Student: A phenylalanine on one of the target's strands lies between two helices of our 71-residue minibinder. The target is a DUF296 domain-containing protein from Streptomyces.

Target sequence: MLTIEIPQDVEMMGRLTEELERRGVRDGAIASVIGAVDECTVSTMPRGDASSDVLRTYTDPLEMFGSGEVRDGVPHVHAVFGTADGSAVAGHVHAATARTWFVRVYVIPSA

Starting binder: SDDDDDDDDRRAAFRRLFRQQMQLIDRQGRQFGASAADVREIKSAMAQQMLRVMRRAGVDDTDYFRAFFNQ

Folding the sequences together gives this model.
Amino acid sequence: MLTIEIPQDVEMMGRLTEELERRGVRDGAIASVIGAVDECTVSTMPRGDASSDVLRTYTDPLEMFGSGEVRDGVPHVHAVFGTADGSAVAGHVHAATARTWFVRVYVIPSA
Amino acid sequence: SDDDDDDDDRRAAFRRLFRQQMQLIDRQGRQFGASAADVREIKSAMAQQMLRVMRRAGVDDTDYFRAFFNQ
């Protein structure tokens, strides 16, 4: 198991990609993504249309949890974010940045 | 709607998602050969964070998650 810490003011998907390459992880499970971010961009597919994405960017502090996989060195993360107004937002994570907290990623590499 | 029914629906949805995430972590641990200790650490971290997300979203179900940790 690997634990990857994403520091403040660093975009997590880009840093995660760099760390996976540096550690030689091509395939595996992203078993847990935890933390809080102050900015994120997520996408969803419209119901019944897997060929298009709806992108949304949030600039509020958000607690999150997520999971996913590494395929051919590329991380894929889906996450759920809690919003201050009592809602939850979910989607495929394109970008996320912590400014006041951190993000920690637990990875189980393929053998 | 923003009533008690919405809160009950969200709580039920989070409980289902929690069970699914725990099962997924167990499956990933078996598939990729993680130790039992590693799987427990990952599940603990996920469960604590899921509780934080629920509270941020205005849904309090702390007793349910405590029962999971005390099993």

Tutor: That is the target's Phe65. Every structure and outcome here comes from computation, so real binding may differ.

Student: I'll name binder residues first, then the target residues they touch. Arg10 grazes Gly86, while Arg56 hydrogen-bonds to the Pro61 backbone and lies against Glu63, Gly82, Thr83 and Ala84. Does p.Arg10Ile with p.Arg56Ile improve predicted binding, or is it a liability?

Tutor: It's a predicted liability. Ile10 makes no lasting contact, and Ile56 keeps only Glu63 and Gly82. Isoleucine may be too short for that patch, though either mutation could be responsible.

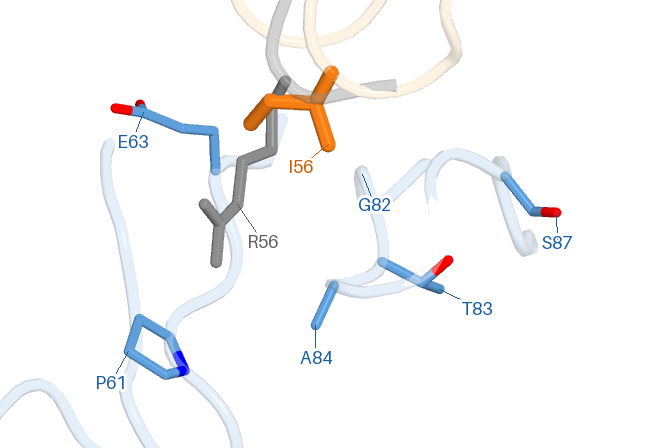
Binder p.Arg56Ile with target Pro61, Glu63 and Gly82 to Ala84, showing the old side chain gray, the new one orange and target residues blue. Here and below, any dashes link polar atoms that lie close in one sampled model; some don't hold up in repeat predictions, and the text doesn't count them.

Student: Phe32 covers Gly28, Ala29, Ile108 and Ser110, and Ile42 sits against Met1, Ala31, Tyr106 and Ile108. Does p.Phe32Leu with p.Ile42Phe hurt binding?

Tutor: Yes, it's predicted to hurt badly. No reliable placement emerges, so there are no new contacts to read. Shrinking one hydrophobic side chain and enlarging another may spoil their fit around the target's Ile108.

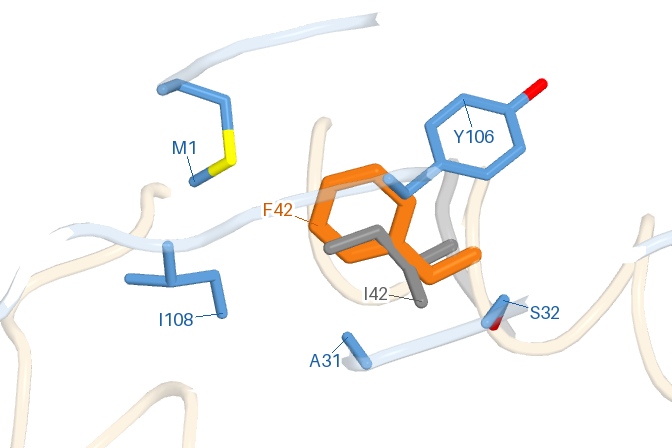
Binder p.Ile42Phe with target Met1, Ala31, Tyr106 and Ile108.

Student: Back to Arg56, with its hydrogen bond to Pro61. Is the p.Arg56Phe variant predicted to be the better binder?

Tutor: Yes, predicted better, and it becomes the reference, our best design so far. Phe56 gives up the hydrogen bond but rests against Pro61, Glu63, Gly82, Thr83 and Ala84. A flat ring probably suits the shallow surface around a glycine.

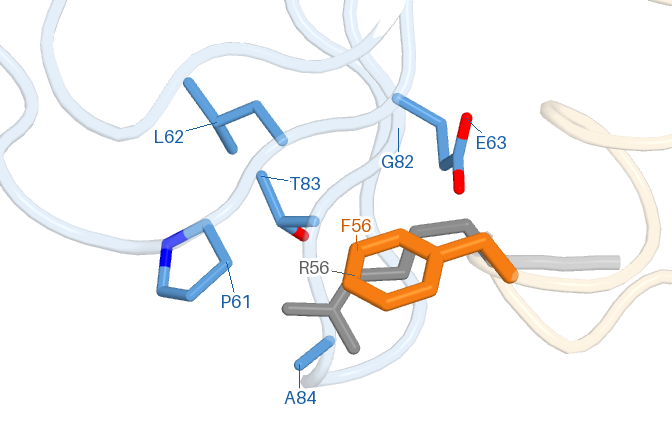
Binder p.Arg56Phe with target Pro61 to Glu63 and Gly82 to Ala84.

Student: Gly29 brushes Ile108, and Ala57 touches Gly86. Tell me whether p.Gly29Leu with p.Ala57Tyr gains or loses affinity.

Tutor: It loses a great deal of predicted affinity, and its position on the target becomes uncertain. Both mutations add bulk, so crowding is plausible at either site.

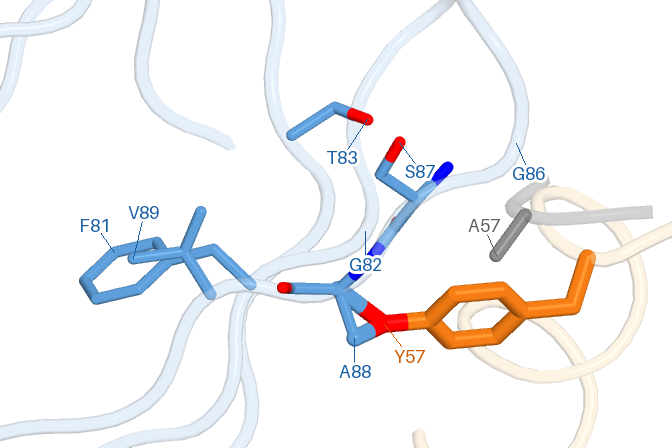
Binder p.Ala57Tyr with target Gly82 and Gly86 to Val89.

Student: Ala34, in the binder's loop, touches Ile108, and Asp38 touches Met1. Is p.Ala34Gly with p.Asp38Thr an improvement or a liability?

Tutor: A severe liability in the prediction, with no trustworthy complex. Glycine removes a methyl group and may loosen the loop, while threonine may suit the helix less well. Their effects can't be separated.

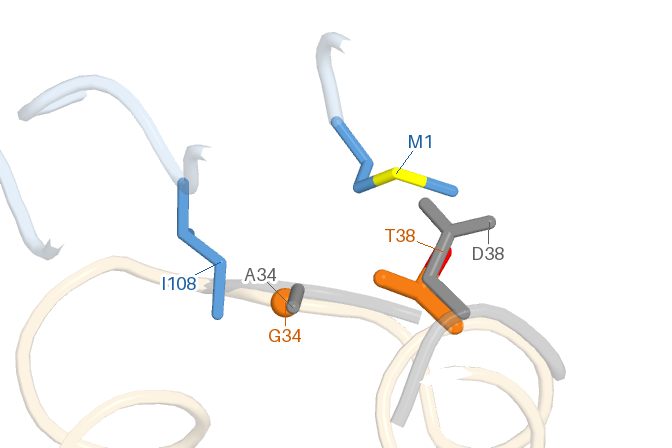
Binder p.Asp38Thr and p.Ala34Gly with target Met1 and Ile108.

Student: Gln28 rests on Ala29 and Ala31, and Ile42 shares that Ala31 contact. Does p.Gln28Ile with p.Ile42Phe hurt?

Tutor: Yes, predicted binding falls sharply, again without a dependable pose. Both variants containing Phe42 fare this way, suggesting there is too little room for a ring, but it never appears alone.

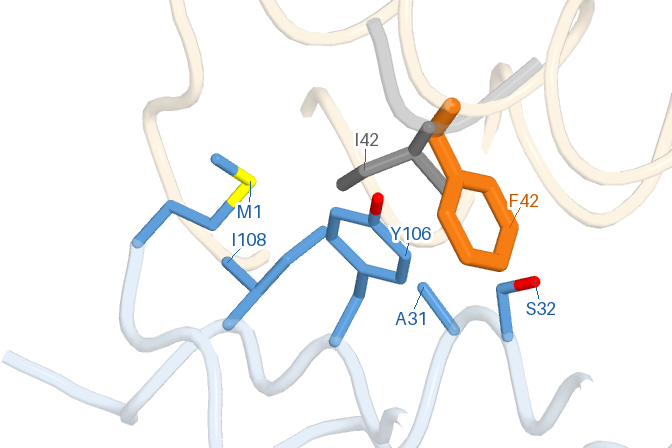
Binder p.Ile42Phe, laid onto the earlier design's pose, with target Met1, Ala31, Tyr106 and Ile108.

Student: Ala45 faces Tyr106. Is p.Ala45Arg predicted to be the better binder?

Tutor: No, predicted far worse. Arg45 still touches Tyr106, and the binder's Gln21 gains a hydrogen bond to Ser67, but its Glu41 leaves Tyr106 and its Gln49 stops packing against Gly35. The long side chain probably disturbs a close approach that alanine allows.

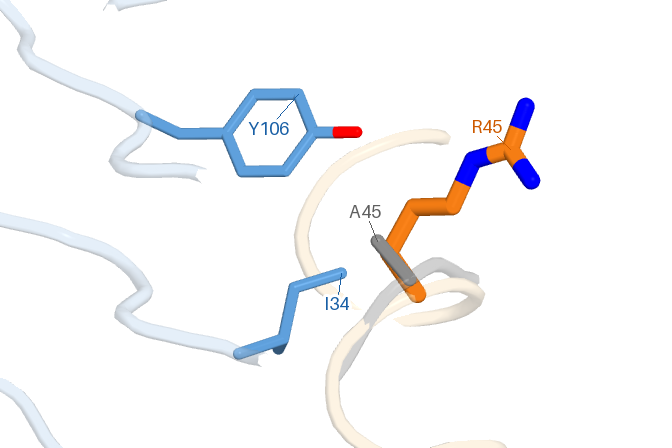
Binder p.Ala45Arg with target Ile34 and Tyr106.

Student: Met46 lies against Ser32 and Phe65, and Gln28 against the two alanines. Does p.Gln28Lys with p.Met46Arg gain or lose affinity?

Tutor: It's expected to lose heavily, and no convincing arrangement forms. Burying positive charges against these uncharged surfaces would be costly, although we can't tell which matters more.

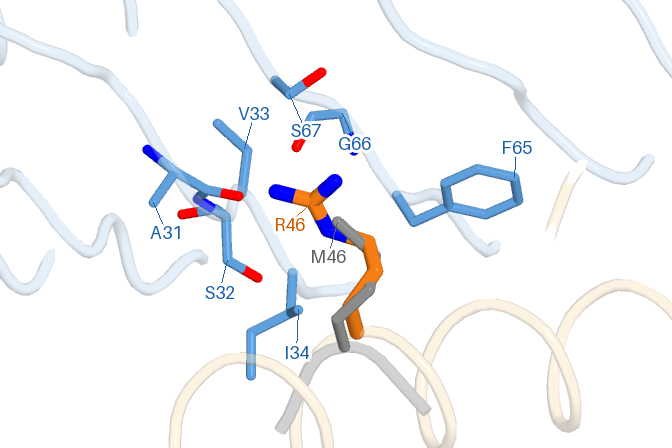
Binder p.Met46Arg, laid onto the earlier design's pose, with target Ser32, Ile34 and Phe65.

Student: Phe32 spans Gly28, Ala29, Ile108 and Ser110, while Ala57 reaches only Gly86. Does p.Phe32Tyr with p.Ala57Met improve binding, or is it a liability?

Tutor: It improves predicted binding, and both mutations enter the reference. Tyr32 keeps the same partners, Met57 extends to Gly82, Ser87 and Ala88, and the binder's Gln28 gains a hydrogen bond to the Gly68 backbone. Flexible methionine may settle where a rigid ring cannot, but neither mutation earns the credit alone.

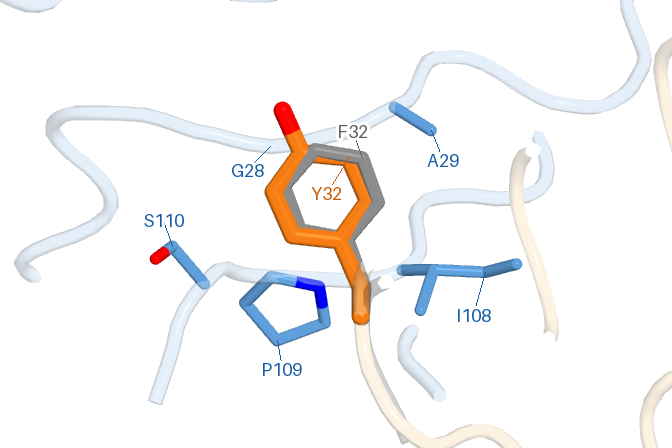
Binder p.Phe32Tyr with target Gly28, Ala29 and Ile108 to Ser110.

Student: Met46 contacts Ser32 and Phe65. Gln49 touches Ile34 and hydrogen-bonds to Glu63 and the backbones of Gly35 and Met64. Does p.Met46Ser with p.Gln49Ile hurt?

Tutor: Yes, it hurts predicted binding. Ser46 only skims Ser32, and Ile49 meets Ile34 and Phe65 but has no side-chain hydrogen bonds to offer. A new bond from the binder's Gln21 to the Ala31 backbone apparently can't offset the lost packing and polar contacts.

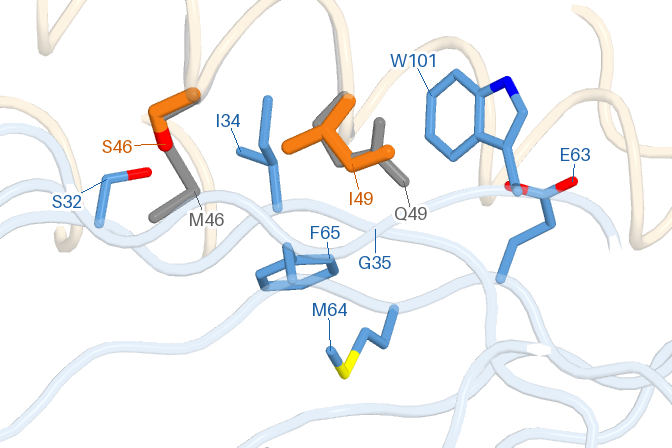
Binder p.Gln49Ile and p.Met46Ser with target Ser32, Ile34, Gly35 and Glu63 to Phe65.

Student: Arg52 forms a salt bridge with Glu63. Is p.Arg52Gly predicted to be the better binder?

Tutor: No, predicted comparable, so the reference stays. Gly52 hardly reaches Glu63, and the binder's Gln49 also loses its hydrogen bond there. These interactions may add little because water competes for charged groups.

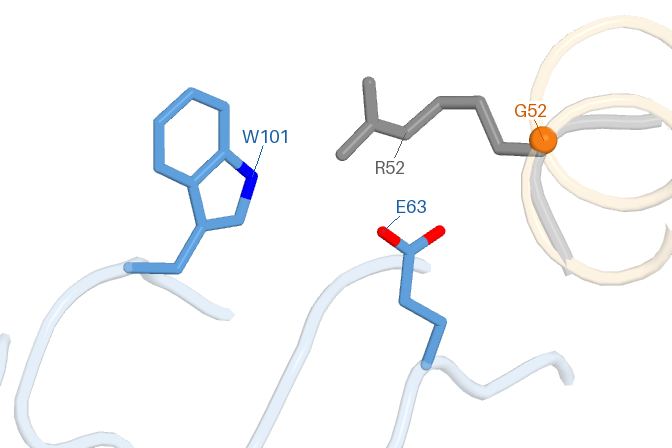
Binder p.Arg52Gly with target Glu63 and Trp101.

Student: Arg10 now hydrogen-bonds to the Gly86 backbone, and Ala67 has no consistent target contact. Tell me whether p.Arg10Met with p.Ala67Arg gains or loses affinity.

Tutor: It gains predicted affinity and becomes the reference. Yet Met10 only grazes Gly86, and Arg67 finds no steady partner. The contacts don't explain this gain.

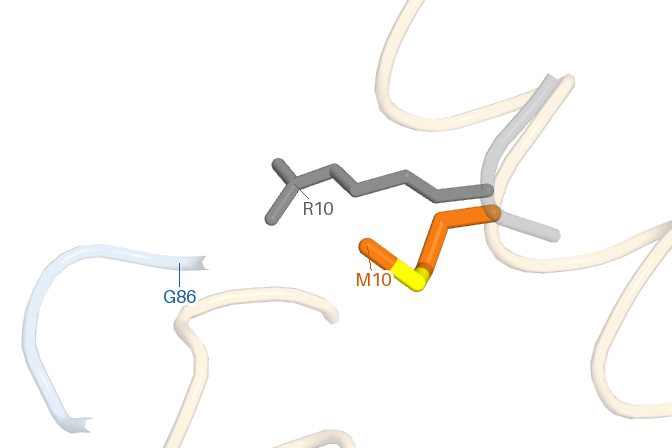
Binder p.Arg10Met with target Gly86.

Student: Ile42 touches Met1, Ala31, Tyr106 and Ile108, and Phe56 covers Pro61 to Glu63 and Gly82 to Ala84. Is p.Ile42Val with p.Phe56Leu an improvement or a liability?

Tutor: A liability, by prediction. Val42 loses Ile108, and Leu56 loses Pro61 and Gly82, although the binder's Gln49 gains packing against Met64. Both smaller side chains cover less of the target, so either could account for the decline.

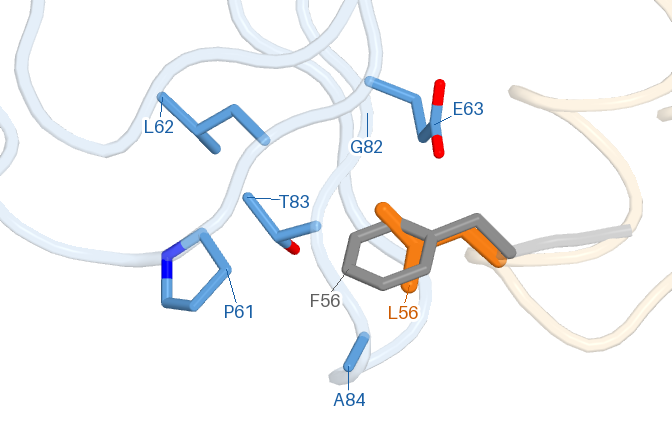
Binder p.Phe56Leu with target Pro61 to Glu63 and Gly82 to Ala84.

Student: Ala45 still faces Tyr106. Does p.Ala45Phe hurt binding?

Tutor: Yes, it's predicted to hurt. Phe45 touches Ile34 as well as Tyr106, but the binder's Leu17 loses Phe65 and its Glu41 loses Tyr106. With arginine and phenylalanine both displacing other contacts, bulk looks like the problem.

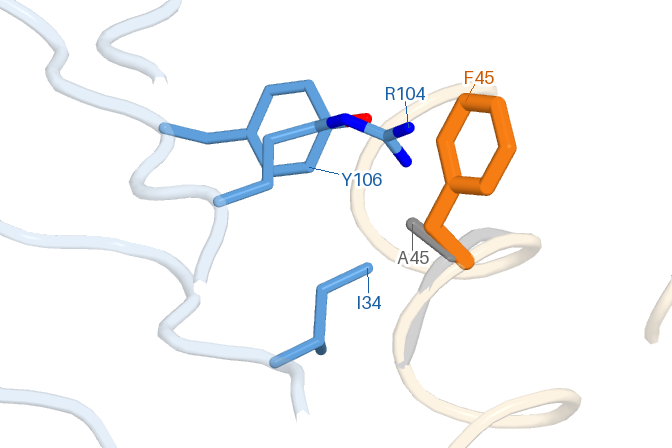
Binder p.Ala45Phe with target Ile34, Arg104 and Tyr106.

Student: Met46 touches Ser32 and Phe65, and Met57 touches Gly82 and Gly86 to Ala88. Is p.Met46Ile with p.Met57Ile predicted to be the better binder?

Tutor: No, predicted worse. Ile46 keeps its partners and the binder's Gln49 adds packing against Met64 and Phe65, but Ile57 falls short of Ser87 and Ala88. Lost reach is a plausible cause, as is the lower helix preference of isoleucine at either position.

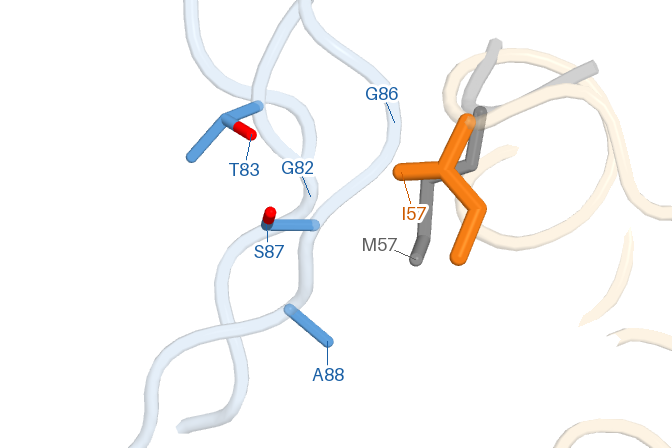
Binder p.Met57Ile with target Gly82, Thr83 and Gly86 to Ala88.

Student: Met10 makes only a glancing contact with Gly86. Does p.Met10Gly gain or lose affinity?

Tutor: It loses predicted affinity. Gly10 has no stable contact, and further along that helix Phe14 loses the target's Phe65 and Gln21 its hydrogen bond to Ser67. Glycine may destabilize the helix that positions them.

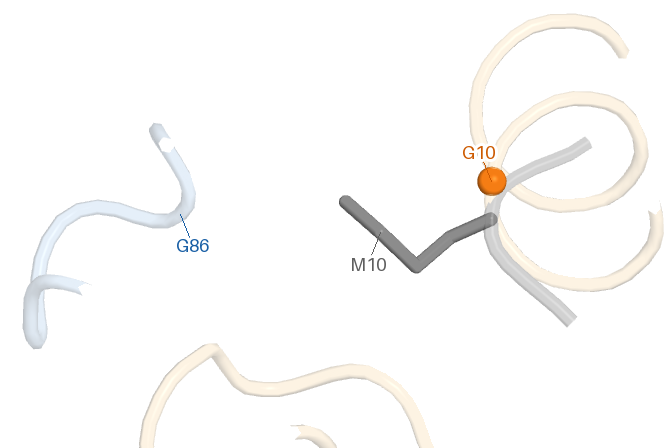
Binder p.Met10Gly with target Gly86.

Student: Which design comes out best overall?

Tutor: The one carrying p.Arg10Met, p.Phe32Tyr, p.Arg56Phe, p.Ala57Met and p.Ala67Arg. It is predicted to bind far better than the start, with a confidently modelled interface.

Final binder: SDDDDDDDDMRAAFRRLFRQQMQLIDRQGRQYGASAADVREIKSAMAQQMLRVMRFMGVDDTDYFRRFFNQ

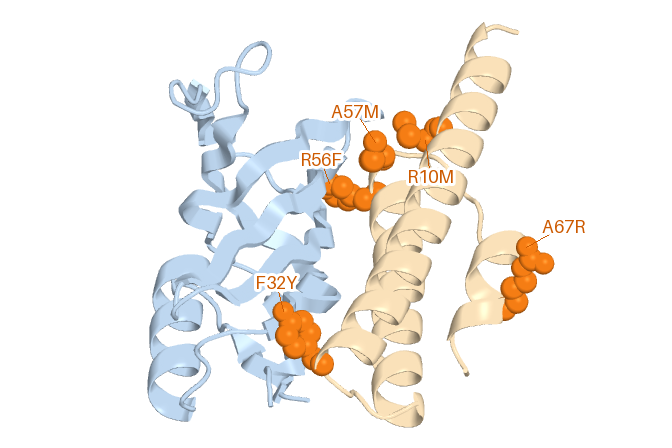
The whole final complex, with the target pale blue, the binder pale orange and side chains that differ from the start as orange spheres.

Student: So what does this target want from a binder?

Tutor: The predictions favor hydrophobic side chains around the target's Phe65, supplied by the binder's Phe14, Leu17, Met46, Met50 and Val53. Beside them, Gln49 provides hydrogen bonds to the target backbone at Gly35 and Met64, whereas the salt bridge from Arg52 seems dispensable.

At one end, they favor an aromatic ring at binder position 32 and isoleucine at 42, both against the target's Ile108, with a small residue at 45 facing Tyr106. At the other, they favor phenylalanine at 56 over the target's Pro61 and Gly82, and a long, flexible methionine at 57 reaching Ala88.

They argue against bulk at binder position 45 and glycine at 10. Less certainly, because the mutations come in pairs, they disfavor a ring at 42, bulk at 29, positive charge at 28 or 46, changes to Ala34 and Asp38, loss of the Gln49 amide, and shorter side chains at 42, 46, 56 or 57.